Mutating a minibinder against a bacterial VOC family protein

Target, a bacterial VOC family protein: MHRSRLCAIVIDVNDLDEGARFWASALGTTVSSTEPPYAWLKGGAGDLMVGVQLVPEPKTAKSRVHLDFESDDIEAEVTRLEQLGARRQQFSDHWWVMEDPFDNEFCVVARDAAEMSGTAATWEA

Starting binder, 93 residues: SKEEKKLKKEIKKLLKEAKKLLKKIKKLKKDENADKEELRKLILEFYKTMVELSQVVKELLGEEIYKKFVGHGGSPKQYIDMYEKIKDWVESQ

The two are predicted to dock like this:
Amino acid sequence: MHRSRLCAIVIDVNDLDEGARFWASALGTTVSSTEPPYAWLKGGAGDLMVGVQLVPEPKTAKSRVHLDFESDDIEAEVTRLEQLGARRQQFSDHWWVMEDPFDNEFCVVARDAAEMSGTAATWEA
Amino acid sequence: SKEEKKLKKEIKKLLKEAKKLLKKIKKLKKDENADKEELRKLILEFYKTMVELSQVVKELLGEEIYKKFVGHGGSPKQYIDMYEKIKDWVESQ
Repeated sequence: MHRSRLCAIVIDVNDLDEGARFWASALGTTVSSTEPPYAWLKGGAGDLMVGVQLVPEPKTAKSRVHLDFESDDIEAEVTRLEQLGARRQQFSDHWWVMEDPFDNEFCVVARDAAEMSGTAATWEA
Repeated sequence: SKEEKKLKKEIKKLLKEAKKLLKKIKKLKKDENADKEELRKLILEFYKTMVELSQVVKELLGEEIYKKFVGHGGSPKQYIDMYEKIKDWVESQ
């Protein structure tokens, strides 16, 4: 008899402090701990921990798993994320594909404000 | 070439710094009264030095040879293994 569960999302980065700072700011939280080569973000995502791991290799291929974020104003959100260090990659009808500073893809998806959870972060204009 | 000579010099410099950091880390790990925050900072500096070193190795030796030195992931053991492989390569030159 044994047990297991999905416990964390870990994002590979090539600079630990920069990576932790980017993802903490993007998620509206802070770094809870730094234990190299890892750093962990306060609050996680639901029951999942969220962290970054310092890796030596650069990203060389498209991600086969990525994070989706929803926003009621995707142009404002993407602009915010660019100020944090993200880059726009490609726009589709309802979402932007973005890259973090380490070429990890993620998406910002348009969603009506009435349909978003009250737990969504709020950003000033 | 001139660029290759510069890259080899940078590899040797970074490897020397990594070796110094490993010695400090090893000594501090044996000290039961060691400052845990100092140890954490040294370990972070070692990994940052190894990331930088790996990029210079890739620039000098190319992707194919670089992959032989740099394994998958970023575990503590994998950073040590990369250090030893690069050290062995430098000593064979």

Every structure here, and every gain, loss or tie in binding, is a computed estimate rather than a measurement.

Variant 1. Bearing glycine 73 to tyrosine and glycine 74 to histidine, the binder was predicted to bind less strongly than the starting design, the first reference. In this binder loop, Gly73 had grazed the target's Val55, Pro56 and Glu57, and the Gly74 backbone had hydrogen-bonded to its Gln53. The variant could not be placed reliably, perhaps because the loop could not accommodate both rings.

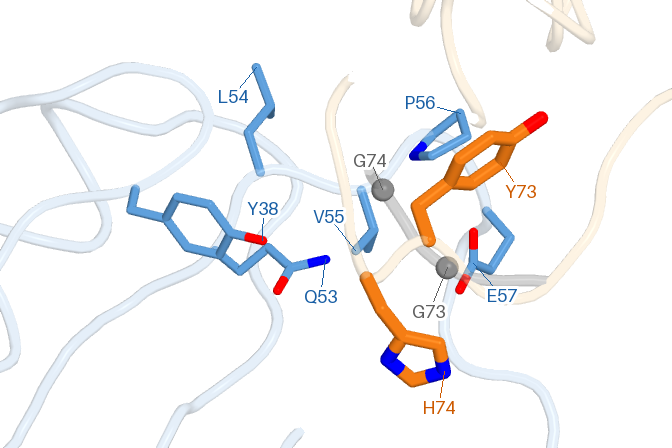
Glycine 73 to tyrosine and glycine 74 to histidine near the target's Gln53 to Glu57, with old side chains gray, new ones orange and target residues blue. Here and below, any dashes link polar atoms that lie close in one sampled model; some don't hold up in repeat predictions, and the text doesn't count them.

Variant 2. With tyrosine 47 to leucine, valine 70 to aspartate and tyrosine 79 to leucine, the modelled binder held the target far less firmly. Tyr47, in helix 2, had rested against the target's Pro36 and Pro37, and the loop residue Val70 against its Pro56. Tyr79, in helix 4, had covered the target's Leu54 and Pro56 and hydrogen-bonded to the backbone of Leu54 and Val55. No dependable complex emerged. Aromatic rings stack well on prolines, so the lost tyrosines were plausible culprits.

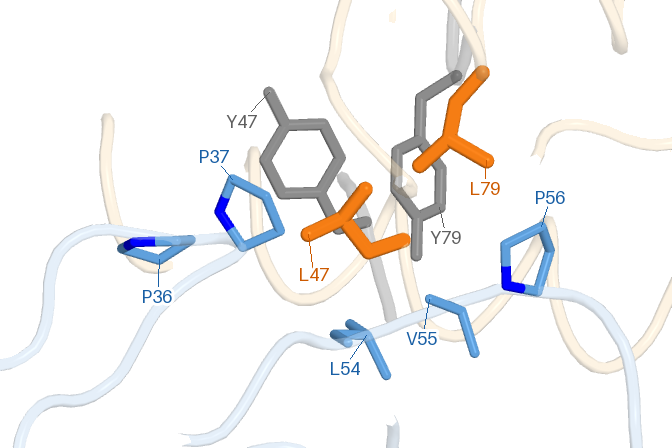
Tyrosines 47 and 79 to leucine, with the target's Pro36, Pro37 and Leu54 to Pro56.

Variant 3. For arginine 40 to tyrosine with glycine 73 to proline, predicted affinity went down. Arg40, in helix 2, had hydrogen-bonded to the backbone of the target's Thr34 and leaned on its Pro36. The new binding position was uncertain. Proline may have constrained the binder's loop, or tyrosine may have fitted poorly.

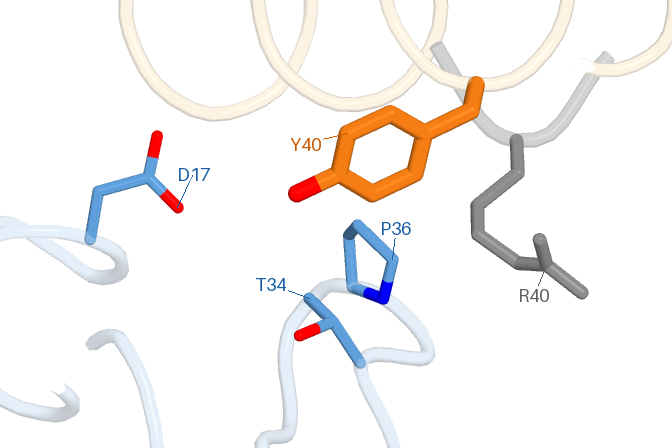
Arginine 40 to tyrosine, with the target's Asp17, Thr34 and Pro36.

Variant 4. Against the target, the variant with glutamate 3 to lysine, valine 70 to alanine and glutamate 91 to aspartate was predicted to perform on par with the reference. Positions 3 and 91, in the outer helices of the sequence, lay outside the interface. Ala70 no longer reached the target's Pro56, while the binder's Pro76 picked up the target's Tyr38. The Val70 contact therefore looked dispensable.

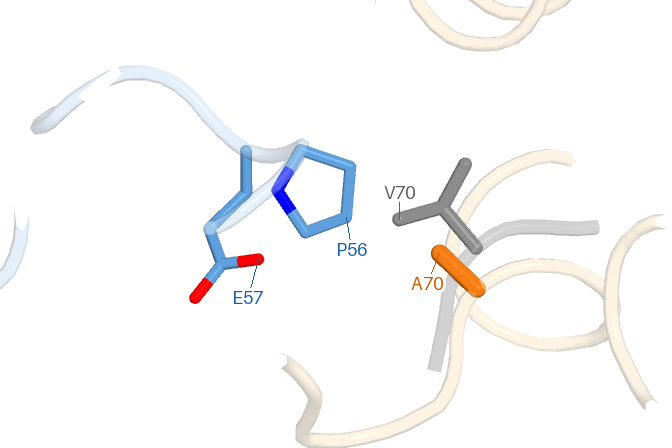
Valine 70 to alanine, with the target's Pro56 and Glu57.

Variant 5. Introduced together, arginine 40 to proline and lysine 58 to serine had essentially no effect on predicted binding. Pro40 lost the hydrogen bond to the target's Thr34 and only brushed its Pro36, and Ser58 gave up a faint contact with its Pro58. The binder's Val70 also left the target's Pro56, and Tyr79 lost its bond to the target's Val55. Apparently none of these contacts was essential.

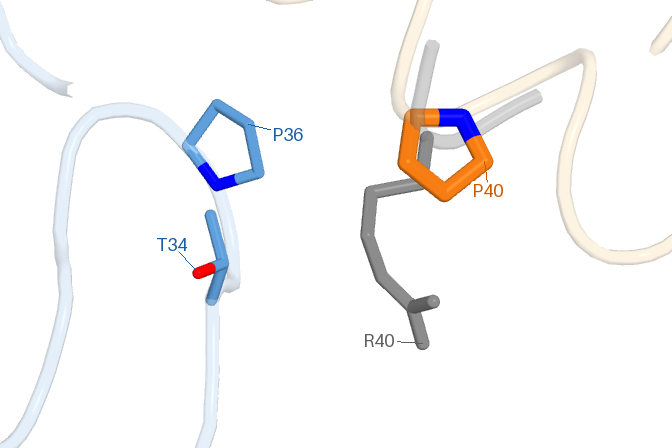
Arginine 40 to proline, with the target's Thr34 and Pro36.

Variant 6. Bearing lysine 67 to glutamate, the binder was expected to bind with about the same strength. Neither side chain at this helix 3 position had a lasting contact with the target, which probably explained why reversing the charge mattered so little.

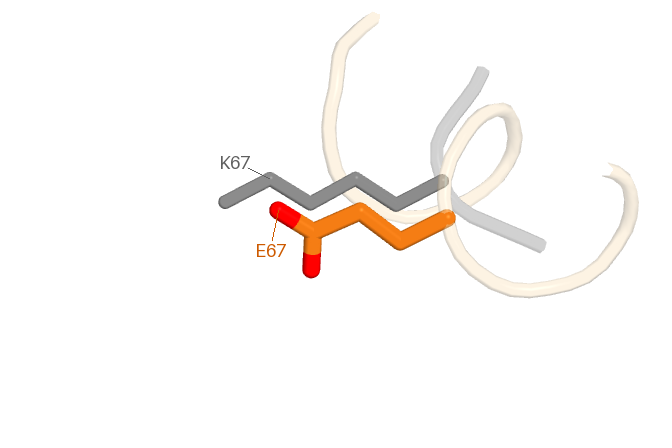
Lysine 67 to glutamate, with no target residue close enough to show.

Variant 7. With arginine 40 to lysine, the modelled binder held the target more firmly. Lys40 kept the hydrogen bond to the target's Thr34 backbone and the contact with its Pro36, and added a salt bridge to its Glu35. As the charge was unchanged, the gain probably came from lysine placing it better beside that carboxylate. This variant became the reference.

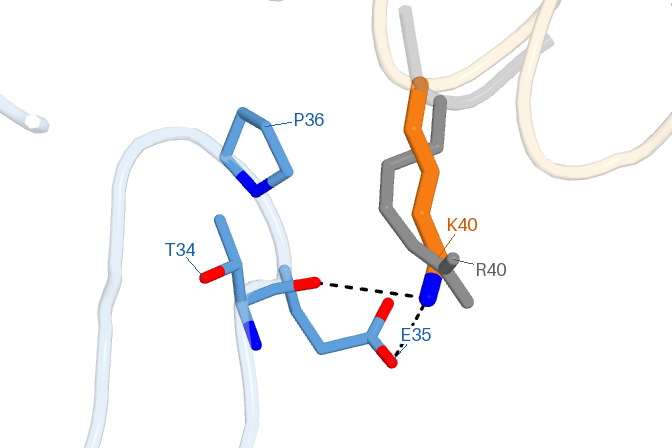
Arginine 40 to lysine, with the target's Thr34, Glu35 and Pro36.

Variant 8. For methionine 50 to serine, the affinity estimate fell. Neither residue at this helix 2 position engaged the target steadily. Elsewhere, the binder's Tyr66 lost contact with the target's Glu57, while the Gly73 backbone gained a hydrogen bond to it. The effect seemed indirect, and these contacts did not clearly explain it.

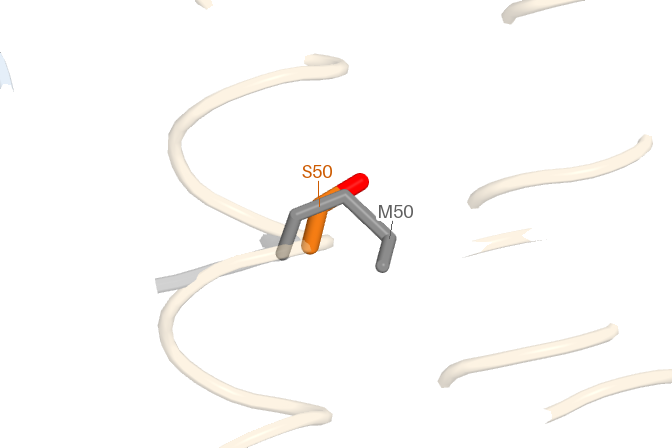
Methionine 50 to serine, with no target residue within drawing range.

Variant 9. The variant with tyrosine 47 to serine and valine 70 to alanine performed far worse than the reference in the prediction. It had no trustworthy placement on the target. Since Ala70 had been tolerated in variant 4, suspicion fell on Ser47, which was much too small to cover the target's Pro36 and Pro37 as the ring had.

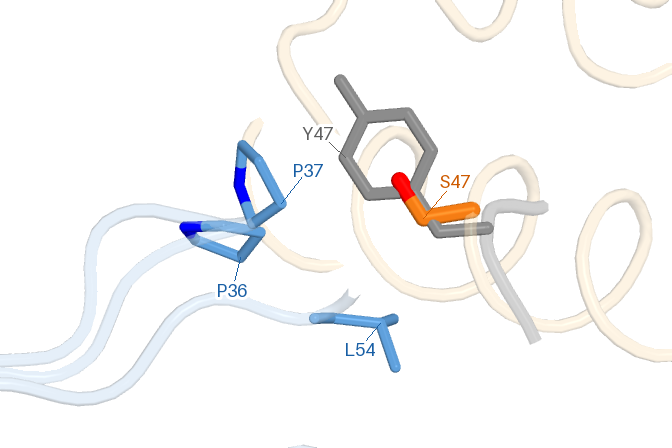
Tyrosine 47 to serine, with the target's Pro36, Pro37 and Leu54.

Variant 10. When introduced into this binder, lysine 29 to glutamate and lysine 40 to arginine impaired predicted binding. Position 29, in helix 1, stayed clear of the target. The restored Arg40 lost the salt bridge to the target's Glu35 and only skimmed its Thr34 and Pro36. That mirrored variant 7, although Glu29 may also have contributed.

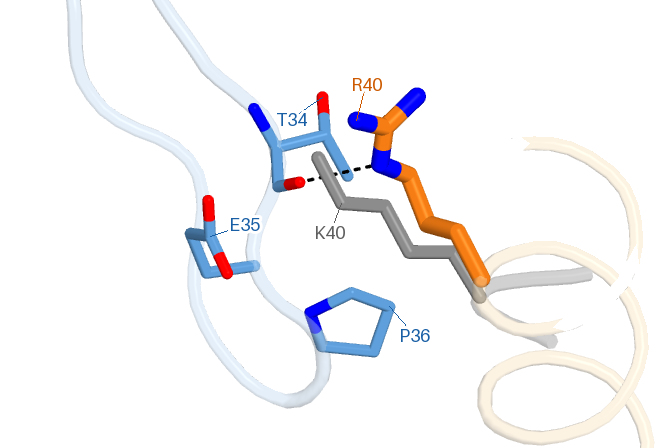
Lysine 40 to arginine, with the target's Thr34, Glu35 and Pro36.

Variant 11. Bearing glutamate 52 to lysine and lysine 87 to leucine, the binder was predicted to bind more strongly. Neither position, in helices 2 and 4 respectively, contacted the target steadily, but the binder shifted. Its Tyr47 left the target's Pro36 and gained Leu54 and Pro56, while its Ile43 settled onto Pro36. Lys40 lost its bond to the target's Thr34, and Val51 left the target's Leu54. The new seating may have suited these nonpolar residues better, though its cause was unclear. Both mutations were carried forward.

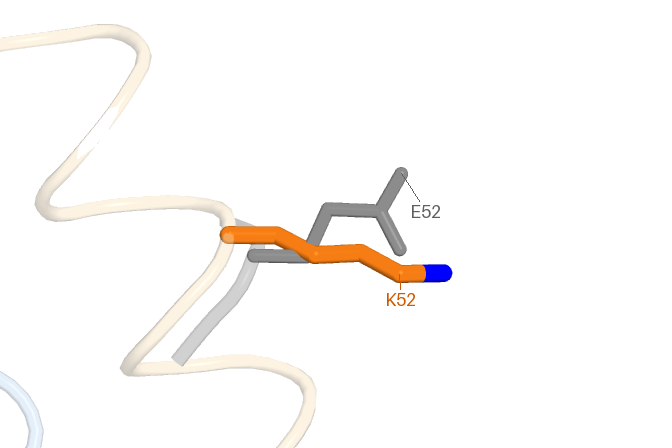
Glutamate 52 to lysine, with no target residue near enough to appear.

Variant 12. With glutamate 63 to isoleucine and glycine 73 to histidine, the modelled grip on the target was firmer. In helix 3, Ile63 turned a glancing contact with the target's Thr60 into a close one, plausibly because its nonpolar branch suited threonine's methyl group. His73 lay against the target's Asp12 and hydrogen-bonded to it, which glycine had no side chain to do. The binder's Tyr79 stopped leaning on the target's Glu57. Either mutation could have driven the gain, and both joined the reference.

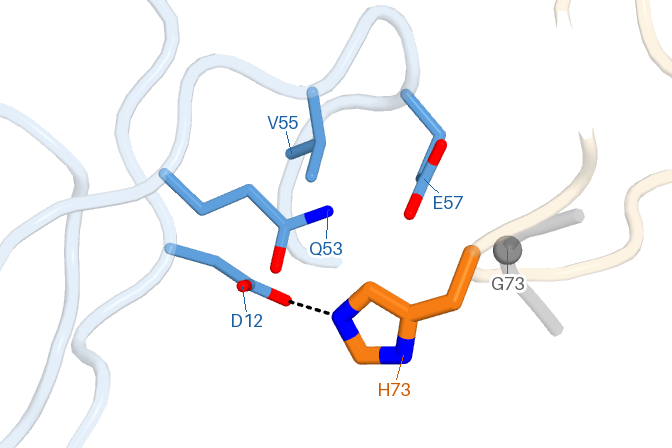
Glycine 73 to histidine, with the target's Asp12, Gln53, Val55 and Glu57.

Variant 13. For lysine 67 to arginine with tyrosine 79 to glycine, predicted affinity dropped sharply. Arg67 kept its contact with the target's Thr60 and added a hydrogen bond to that residue's backbone. Gly79, however, lost both the ring contact with the target's Pro56 and the hydrogen bond to its Glu57, and the binder's His73 came away from the target's Asp12. Removing Tyr79 was the likelier cause, especially as glycine also tends to destabilize helices.

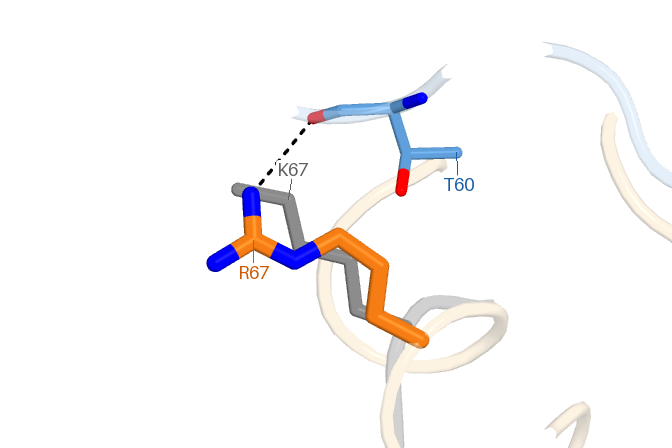
Lysine 67 to arginine, with the target's Thr60.

Variant 14. Against the target, the variant with isoleucine 43 to tyrosine and histidine 72 to lysine was predicted to do worse than the reference. Tyr43, in helix 2, met the target's Pro36 as isoleucine had. In the loop, Lys72 lost histidine's hydrogen bond to the target's Glu57, and neighbouring His73 sat less closely against its Asp12. The loop looked like the problem, and a positive charge alone did not secure a salt bridge.

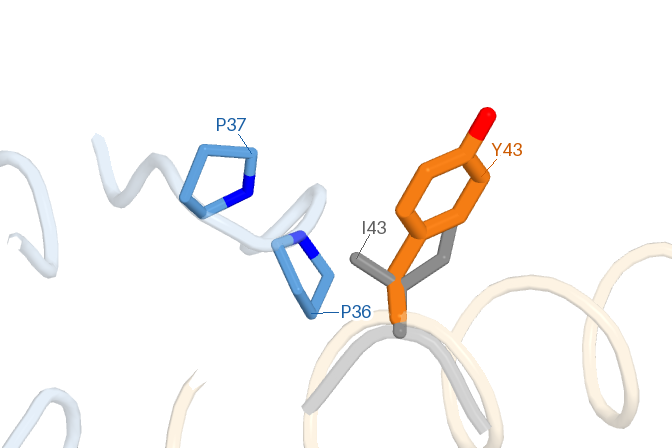
Isoleucine 43 to tyrosine, with the target's Pro36 and Pro37.

Variant 15. Together, lysine 40 to asparagine and isoleucine 63 to alanine left predicted binding about where it was. Asn40 still touched the target's Pro36 but had no salt bridge to its Glu35, and Ala63 fell short of its Thr60. Both lost contacts thus seemed optional by this stage, which hinted that His73 had mattered more in variant 12.

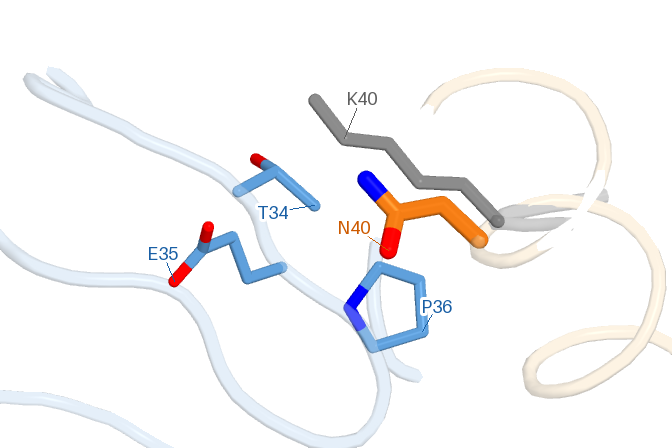
Lysine 40 to asparagine, with the target's Thr34, Glu35 and Pro36.

Variant 16. Bearing methionine 50 to serine, glycine 71 to valine and methionine 82 to glutamine, the binder was expected to bind more strongly. Ser50 touched the target's Pro56, as Met50 by then did. Val71, like the glycine, only brushed the target's Glu57, and Gln82 in helix 4 made no lasting contact. Elsewhere, the His73 backbone hydrogen-bonded to that Glu57 and Tyr79 leaned on it again, while the binder's Ser54 lost a bond to the target's Pro56 backbone. The loop may have settled into a better shape. Ser50 alone had been unfavorable in variant 8, so its effect may have depended on its surroundings. All three mutations were kept.

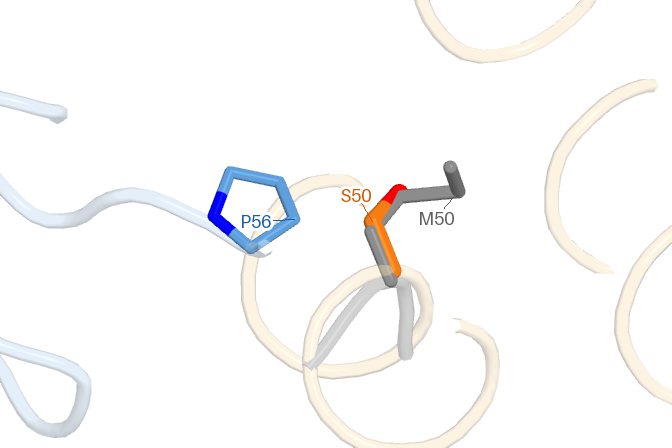
Methionine 50 to serine, with the target's Pro56.

Variant 17. With lysine 67 to glutamate and histidine 72 to phenylalanine, the modelled binder held the target less firmly. Glu67 replaced lysine's close contact with the target's Thr60 by a hydrogen bond. Phe72 still grazed the target's Glu57 but no longer its Thr60. Glu67 had been neutral in variant 6, but the position now touched the target, so either a negative charge near its Glu57 or the loss of histidine's polar ring could have been responsible.

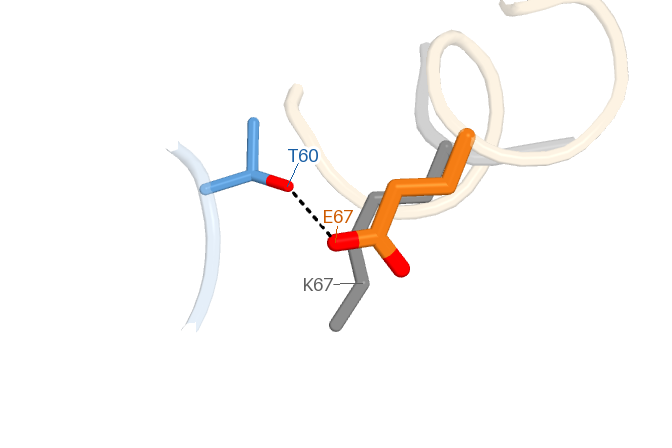
Lysine 67 to glutamate, with the target's Thr60.

Variant 18. For valine 71 to alanine with histidine 72 to asparagine, the affinity estimate fell steeply. Both loop positions still skimmed the target's Glu57, position 72 lost its faint touch on the target's Thr60, and the binder's Ser54 regained its bond to the target's Pro56 backbone. Such small changes did not explain so large a drop. The original pair may have supported the loop's shape.

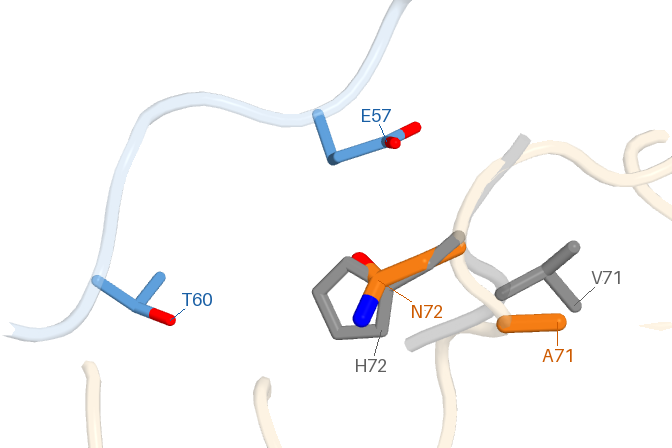
Valine 71 to alanine and histidine 72 to asparagine, with the target's Glu57 and Thr60.

Variant 19. The tyrosine 47 to threonine variant was predicted to perform far worse than the reference. Tyr47 had spanned the target's Pro37, Leu54 and Pro56, and without it no reliable complex was found. This lone mutation isolated what variants 2 and 9 had suggested: a smaller side chain apparently could not bridge that nonpolar surface.

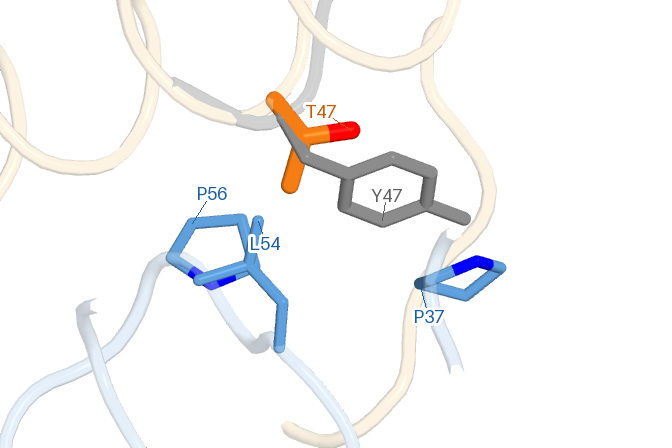
Tyrosine 47 to threonine, with the target's Pro37, Leu54 and Pro56.

The best design was variant 16, with a confidently modelled interface and far better predicted binding than the start. It carried Lys40, Ser50, Lys52, Ile63, Val71, His73, Gln82 and Leu87.

Final binder: SKEEKKLKKEIKKLLKEAKKLLKKIKKLKKDENADKEELKKLILEFYKTSVKLSQVVKELLGIEIYKKFVVHHGSPKQYIDQYEKILDWVESQ

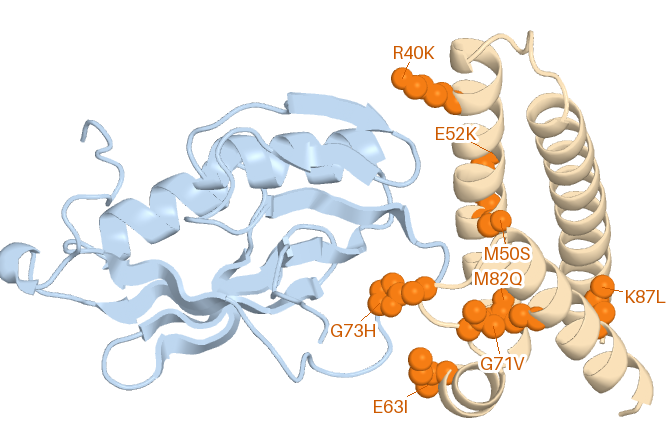
The final complex, with the target pale blue, the binder pale orange and side chains that differ from the start as orange spheres.

Overall, the predictions favored covering the target's proline-rich loops with aromatic and other nonpolar side chains. The binder's Tyr47 was the clearest requirement, lying across the target's Pro37, Leu54 and Pro56. Tyr79 appeared to be another, offering a ring to the target's Pro56 and a hydrogen bond to its Glu57. Around them, the binder's Ile43 and Leu44 covered the target's Pro36, and Val51 met its Pro56.

At the edges, the predictions favored polar partners for the target's acidic residues, notably His73 for its Asp12 and Glu57. Lysine at binder position 40, beside the target's Glu35, beat arginine, although that salt bridge later seemed expendable, as did Ile63 against the target's Thr60. The main things to avoid were smaller residues at binder positions 47 and 79. Replacing His72 or Gly74 in the binder's loop also looked risky, though neither was ever changed alone.